Designing a minibinder against RuvC

The target is the crossover junction endodeoxyribonuclease RuvC from Chelativorans sp.

Target sequence: MTGTIRIIGIDPGLRRTGWAVIETVGNSLRFIGAGTVRSNDKADLASRLCQLHDGLAEILHLHMPQEAAVEATFVNKDAVATLKLGQARGIAMLVPARAGLRVAEYAPNAVKKAVIGVGHGEKRQIHMMVKVLMPKALFDGDDAADAIAVAICHAHHRQSPAWRLALEAQP

Starting binder sequence: DEYLVALLYTMRELGASREQMVRFLMNNFGYDEATARRYVALADRIKDPKDREVQRSLARRVLALRQ

All structures and effects described here come from computation, not from experiment.

1. The first mutant carries Arg61Met, in binder helix 4, and is predicted to be probably a weaker binder than the starting design, our initial reference. The edit removes a positive charge, but neither design can be placed reliably on the target, so contacts offer no explanation.

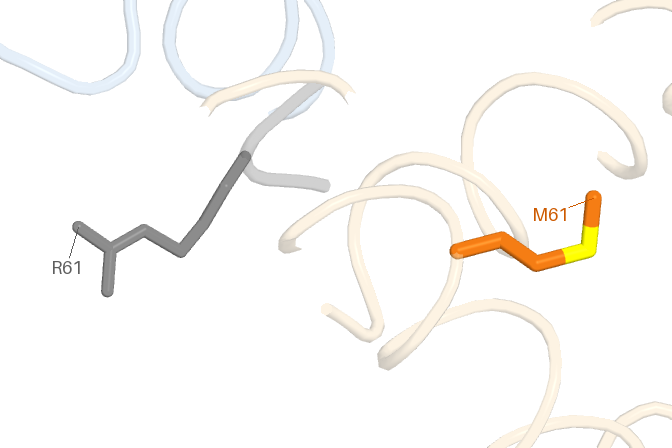
Arg61Met is shown with the old binder laid onto the new pose, the old side chain gray and the new one orange; target residues, blue in these close-ups, are too distant to appear. Here and below, any dashes link polar atoms that lie close in one sampled model; only those that persist from model to model count as bonds in the text.

2. Incorporating Leu4Trp in helix 1, with Phe24Ile and Phe29Gln in helix 2, will probably reduce predicted affinity. One helix gains an aromatic side chain while the other loses rings, and no dependable binding mode emerges.

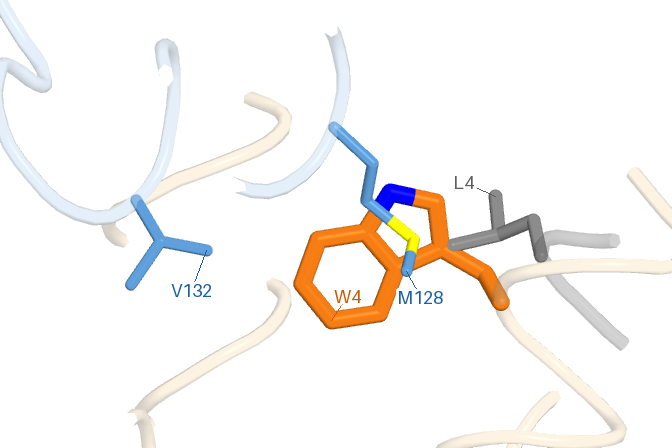
Leu4Trp is shown with target Met128 and Val132.

3. With Leu4Ile in helix 1, plus Val54Thr and Arg61Trp in helix 4, the binder likely ranks below the reference in predicted binding. Its placement remains uncertain, and we cannot single out any edit.

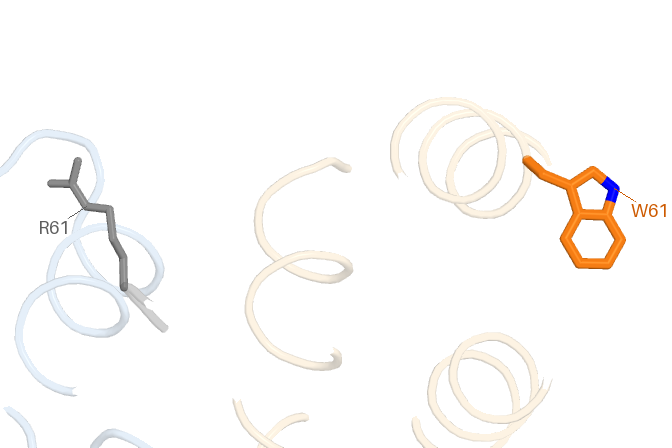
Arg61Trp is shown with the old binder overlaid on the new pose and no target residue nearby.

4. Combining Leu4Tyr in helix 1 with Glu53Leu and Ser57Ile in helix 4 is predicted, tentatively, to leave the binder less able to bind. The added hydrophobic surface on helix 4 brings no settled interface.

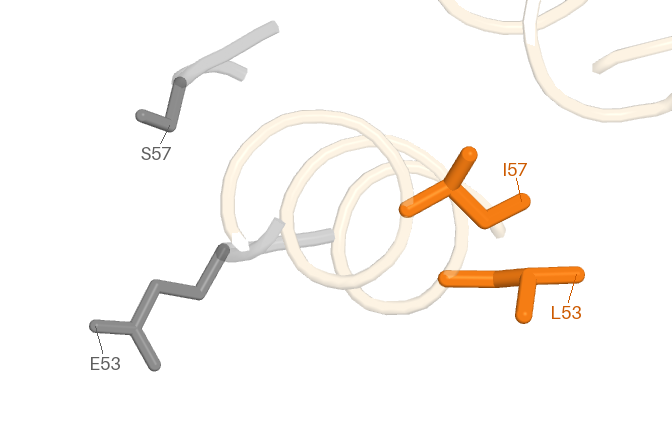
Glu53Leu and Ser57Ile are shown with the old binder overlaid on the new pose and no target residue in range.

5. Seemingly, the predicted affinity of the Asn28His mutant is about the same as that of the reference. Neither the amide nor the imidazole at this helix 2 position has contacts we can trust, and we keep asparagine.

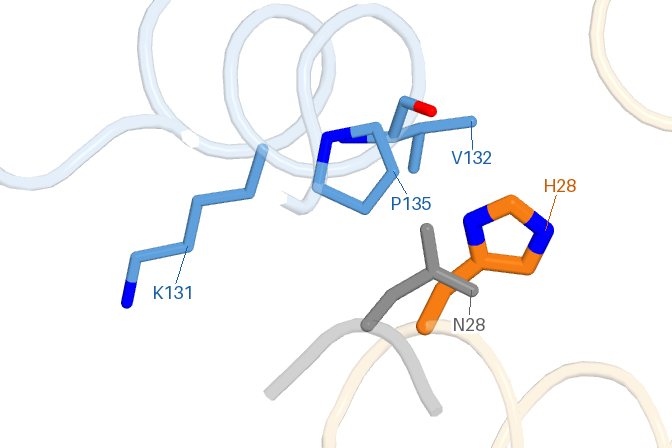
Asn28His is shown with target Lys131, Val132 and Pro135.

6. For predicted binding, Val62Tyr in helix 4 is probably detrimental. The side chain is much larger, but without a reliable complex we cannot tell what it meets. The starting design remains the reference.

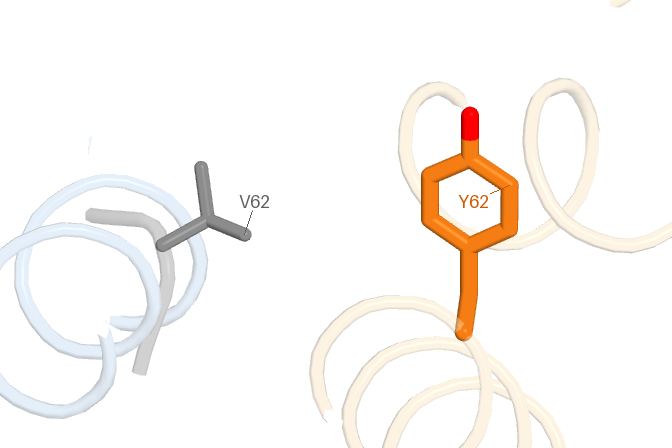
Val62Tyr is shown with the old binder superimposed on the new pose and no target residue nearby.

7. Incorporating Leu7Phe in helix 1, with Leu58Met and Val62Ala in helix 4, is expected to boost affinity greatly. A defined interface now appears. Binder Phe7 rests against target Met128, while binder Met58 nestles among target Ile116, Gln125, Met128 and Met129. Binder Ala62 only grazes target Met129 and Val132. An aromatic ring and a flexible thioether plausibly suit this methionine-rich patch, although this mutant cannot separate their contributions. All three edits enter the new reference.

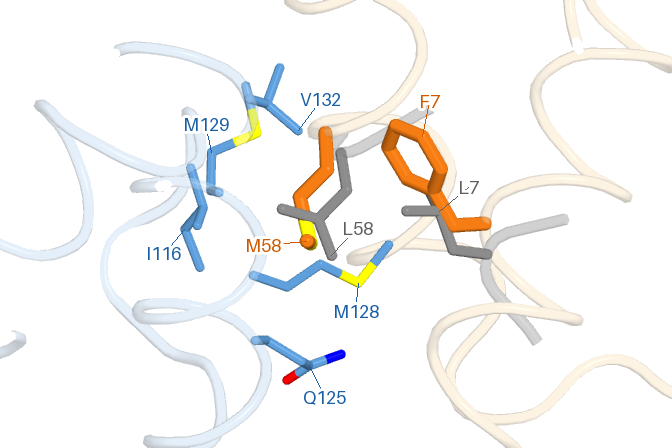
Leu58Met and Leu7Phe are shown with target Ile116, Gln125, Met128, Met129 and Val132.

8. With Tyr3Ile, Phe29Trp and Met58Thr, the binder ranks far below the reference in predicted binding. Beforehand, binder Tyr3 in helix 1 hydrogen-bonds to target Glu122 and lies against Arg124 and Gln125. Binder Phe29 covers target Met128, Lys131 and Val132, and binder Met58 fills the hydrophobic patch. Changing them together leaves no reliable placement, so the loss cannot be assigned to one edit.

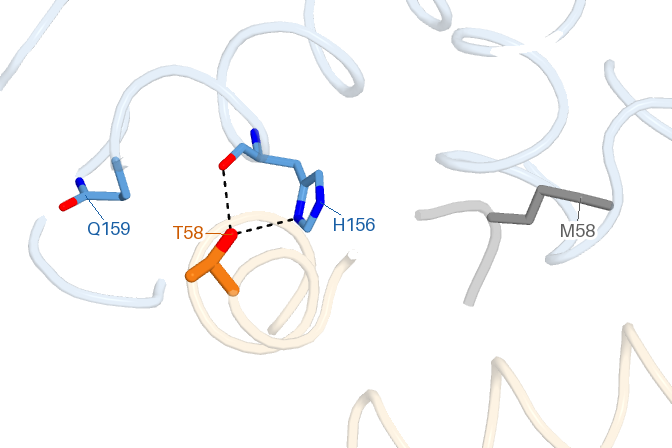
Met58Thr is shown with target His156 and Gln159, with the old binder overlaid on the new pose.

9. Phe29Val alone is predicted to leave the binder less able to bind. Valine keeps none of the ring's contacts with target Met128, Lys131 and Val132, presumably because it is too short. Binder Phe24 also loses its packing against target Val132, and binder Asn28 its hydrogen bond to that residue's backbone. New contacts from helix 4 apparently do not compensate, so Phe29 stays.

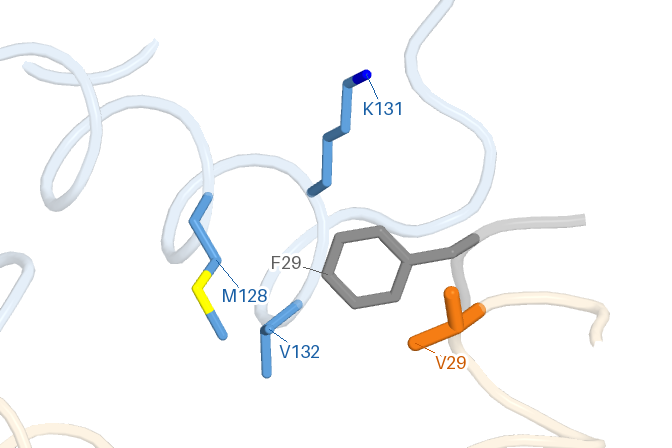
Phe29Val is shown with target Met128, Lys131 and Val132.

10. The computed affinity of the Gln55Asn mutant is higher than that of the reference. In helix 4, glutamine hydrogen-bonds to target Gln125, which the shorter asparagine hardly reaches. Elsewhere, binder Leu4 gains contact with target Met128, and binder Glu53 meets target Val118 and hydrogen-bonds to His120. Binder Phe29 and Val54 let go of target Val132 and Val118, respectively. The benefit may come from this wider resettling, and Asn55 joins the reference.

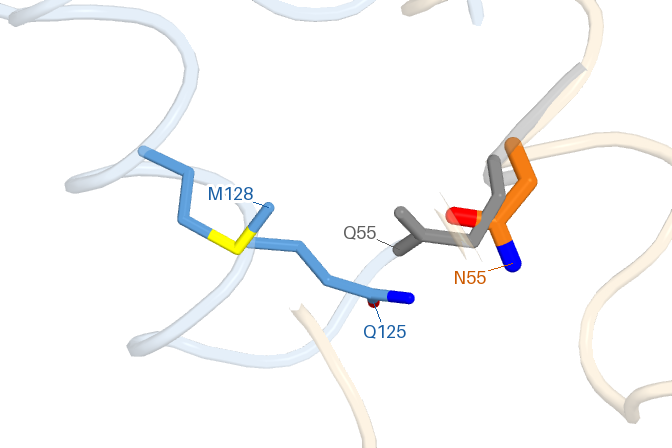
Gln55Asn is shown with target Gln125 and Met128.

11. For predicted binding, Tyr3Ile alone is strongly detrimental. Tyrosine lies against target Glu122, Arg124 and Gln125, whereas isoleucine gives up Glu122 for Met128. Among other shifts, binder Asp51 comes close to the similarly charged target Glu122, binder Asn28 loses its hydrogen bond to the target Lys131 backbone, and binder Met58 leaves target Met128. A branched aliphatic group may be a poor substitute for a flat, polar ring here. We keep Tyr3.

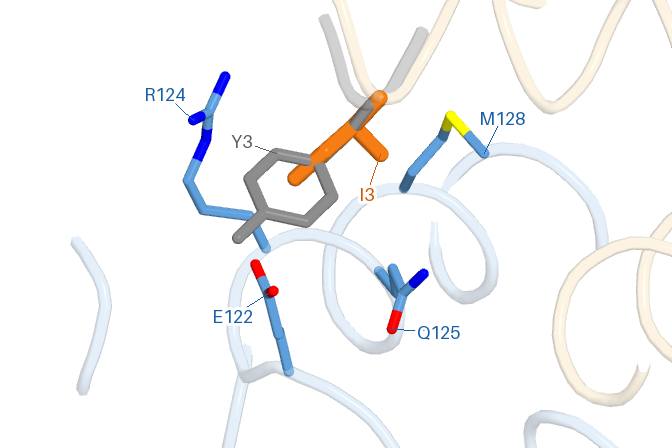
Tyr3Ile is shown with target Glu122, Arg124, Gln125 and Met128.

12. Incorporating Tyr3His is not expected to alter affinity appreciably. Histidine retains the packing against target Glu122, Arg124 and Gln125 and adds a hydrogen bond to Glu122, which supports the idea that a polar ring fits. Binder Asp51 again approaches target Glu122, so that repulsion alone is unlikely to explain the isoleucine result. The reference is unchanged.

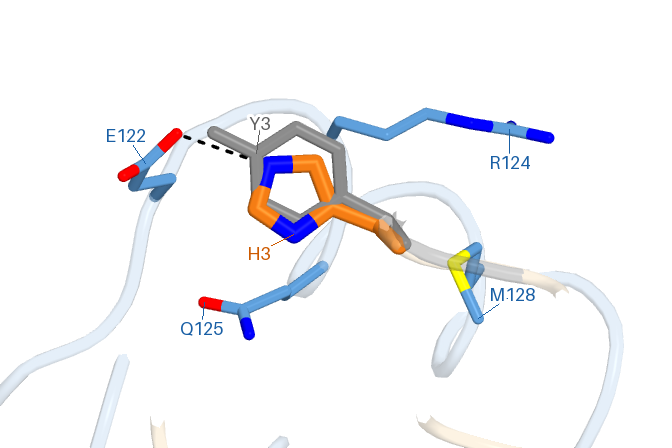
Tyr3His is shown with target Glu122, Arg124, Gln125 and Met128.

13. With Phe24Trp, Phe29Gln and Glu53Leu, predicted binding falls far below that of the reference. Before the edits, binder Phe24 touches target Val132, binder Phe29 covers target Met128 and Lys131, and binder Glu53 engages target Val118 and His120. Afterward, the binder has no dependable position. Losing the Phe29 ring may contribute, as the valine mutant suggests, but the effects are entangled.

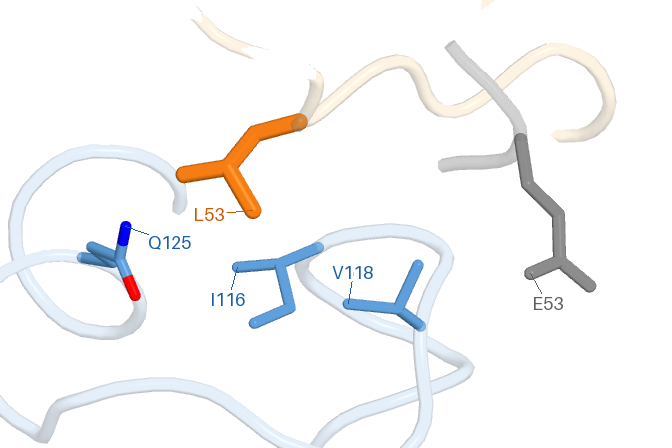
Glu53Leu is shown with target Ile116, Val118 and Gln125, with the old binder overlaid on the new pose.

14. Arg66Gln, near the end of helix 4, is predicted to leave the binder better able to bind. It removes a positive charge, but neither side chain touches the target consistently, so contacts do not explain the gain. Gln66 is carried into the reference.

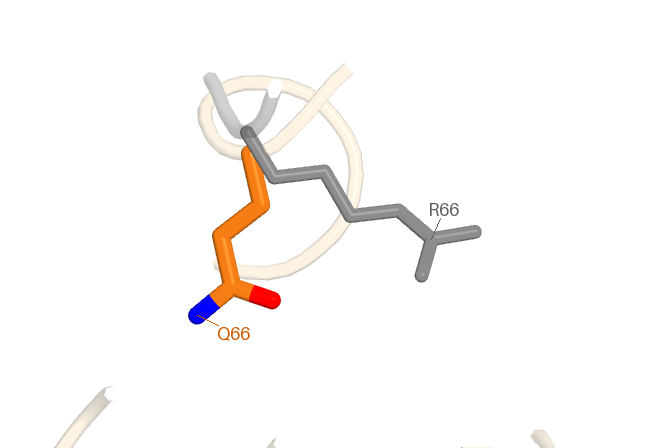
Arg66Gln is shown with no target residue close enough to draw.

15. With the loop edits Tyr31Lys and Asp48Glu, plus Arg56Leu in helix 4, modelled affinity seems about the same. None of these positions holds a lasting target contact before or after. Binder Phe29 regains target Val132, while binder Asp51 loses its hydrogen bond to target Gln125 and binder Val54 leaves target Ile116. These shifts may offset one another, and the edits are not kept.

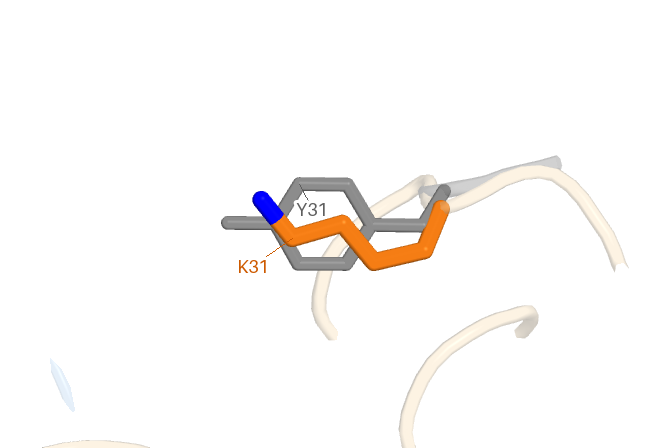
Tyr31Lys is shown with no target residue in range.

16. For predicted binding, Met58Leu is strongly detrimental. This reversion isolates one edit from mutant 7. Leucine still meets target Ile116, Gln125 and Met129 but misses Met128, and binder Val54 shifts from target Ile116 to Val118 and Gln125. Methionine's longer, unbranched chain probably spans the patch in a way that leucine cannot, despite their similar size. Met58 stays.

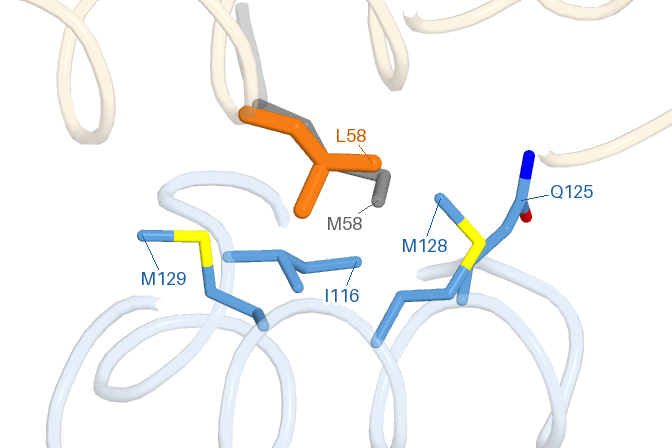
Met58Leu is shown with target Ile116, Gln125, Met128 and Met129.

17. Incorporating Leu8Ala in helix 1, Met21Arg in helix 2 and Asp32Ser in a loop is expected to reduce affinity. None of these residues, old or new, steadily contacts the target, and binder Val54 and Ser57 actually gain packing. The contacts thus leave the loss unexplained, though replacing hydrophobic residues might disturb the binder's own fold.

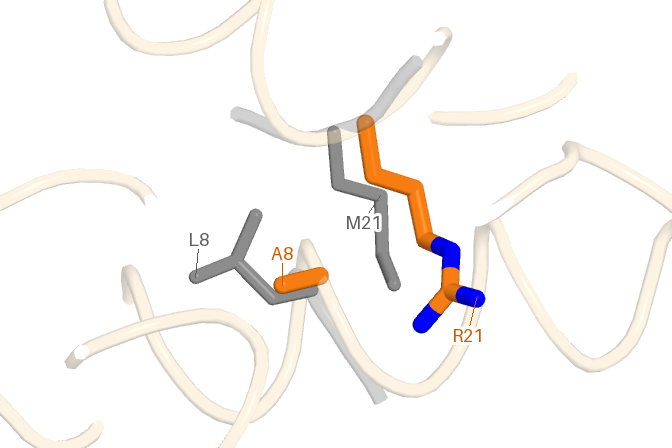
Leu8Ala and Met21Arg are shown with no target residue nearby.

The best design overall is mutant 14, which carries Leu7Phe, Gln55Asn, Leu58Met, Val62Ala and Arg66Gln. It is predicted to bind far better than the starting design, with moderate confidence in its interface.

Final binder sequence: DEYLVAFLYTMRELGASREQMVRFLMNNFGYDEATARRYVALADRIKDPKDREVNRSMARRALALQQ

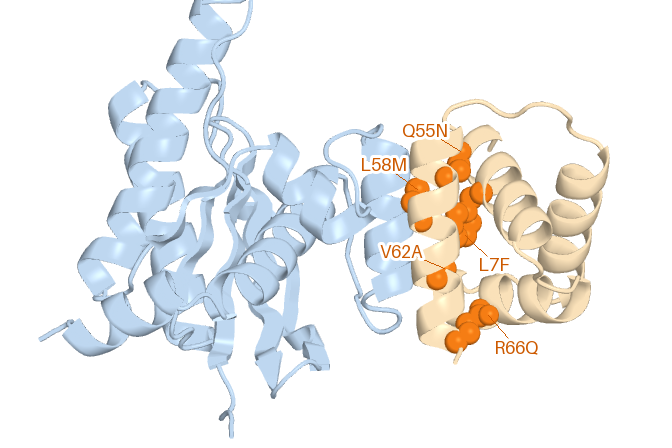
The whole final complex is shown with the target pale blue, the binder pale orange and the side chains that differ from the start as orange spheres.

So what does this target want? The predictions favor hydrophobic coverage of target Ile116, Met128, Met129 and Val132. The clearest preferences on the binder are a flexible methionine at position 58, phenylalanine at 29, and a polar ring, tyrosine or histidine, at 3, facing target Glu122, Arg124 and Gln125. Binder Phe7, Phe24, Val54 and Leu65 extend the packing, though none is tested alone.

Polar contacts surround this patch in the model. Binder Asp1 forms a salt bridge with target Arg124, and binder Asp51 and Glu53 hydrogen-bond to target Gln125 and His120, respectively. Binder Asn28, Ser57 and Arg61 hydrogen-bond to the target's backbone. The predictions also favor Asn55 and Gln66 in the binder, despite little or no direct contact.

They disfavor leucine at binder position 58, isoleucine at 3 and valine at 29, all branched aliphatic side chains that reach less of the original contact surface. They also suggest caution in replacing the binder's hydrophobic helix residues, even those that make no steady contact with the target.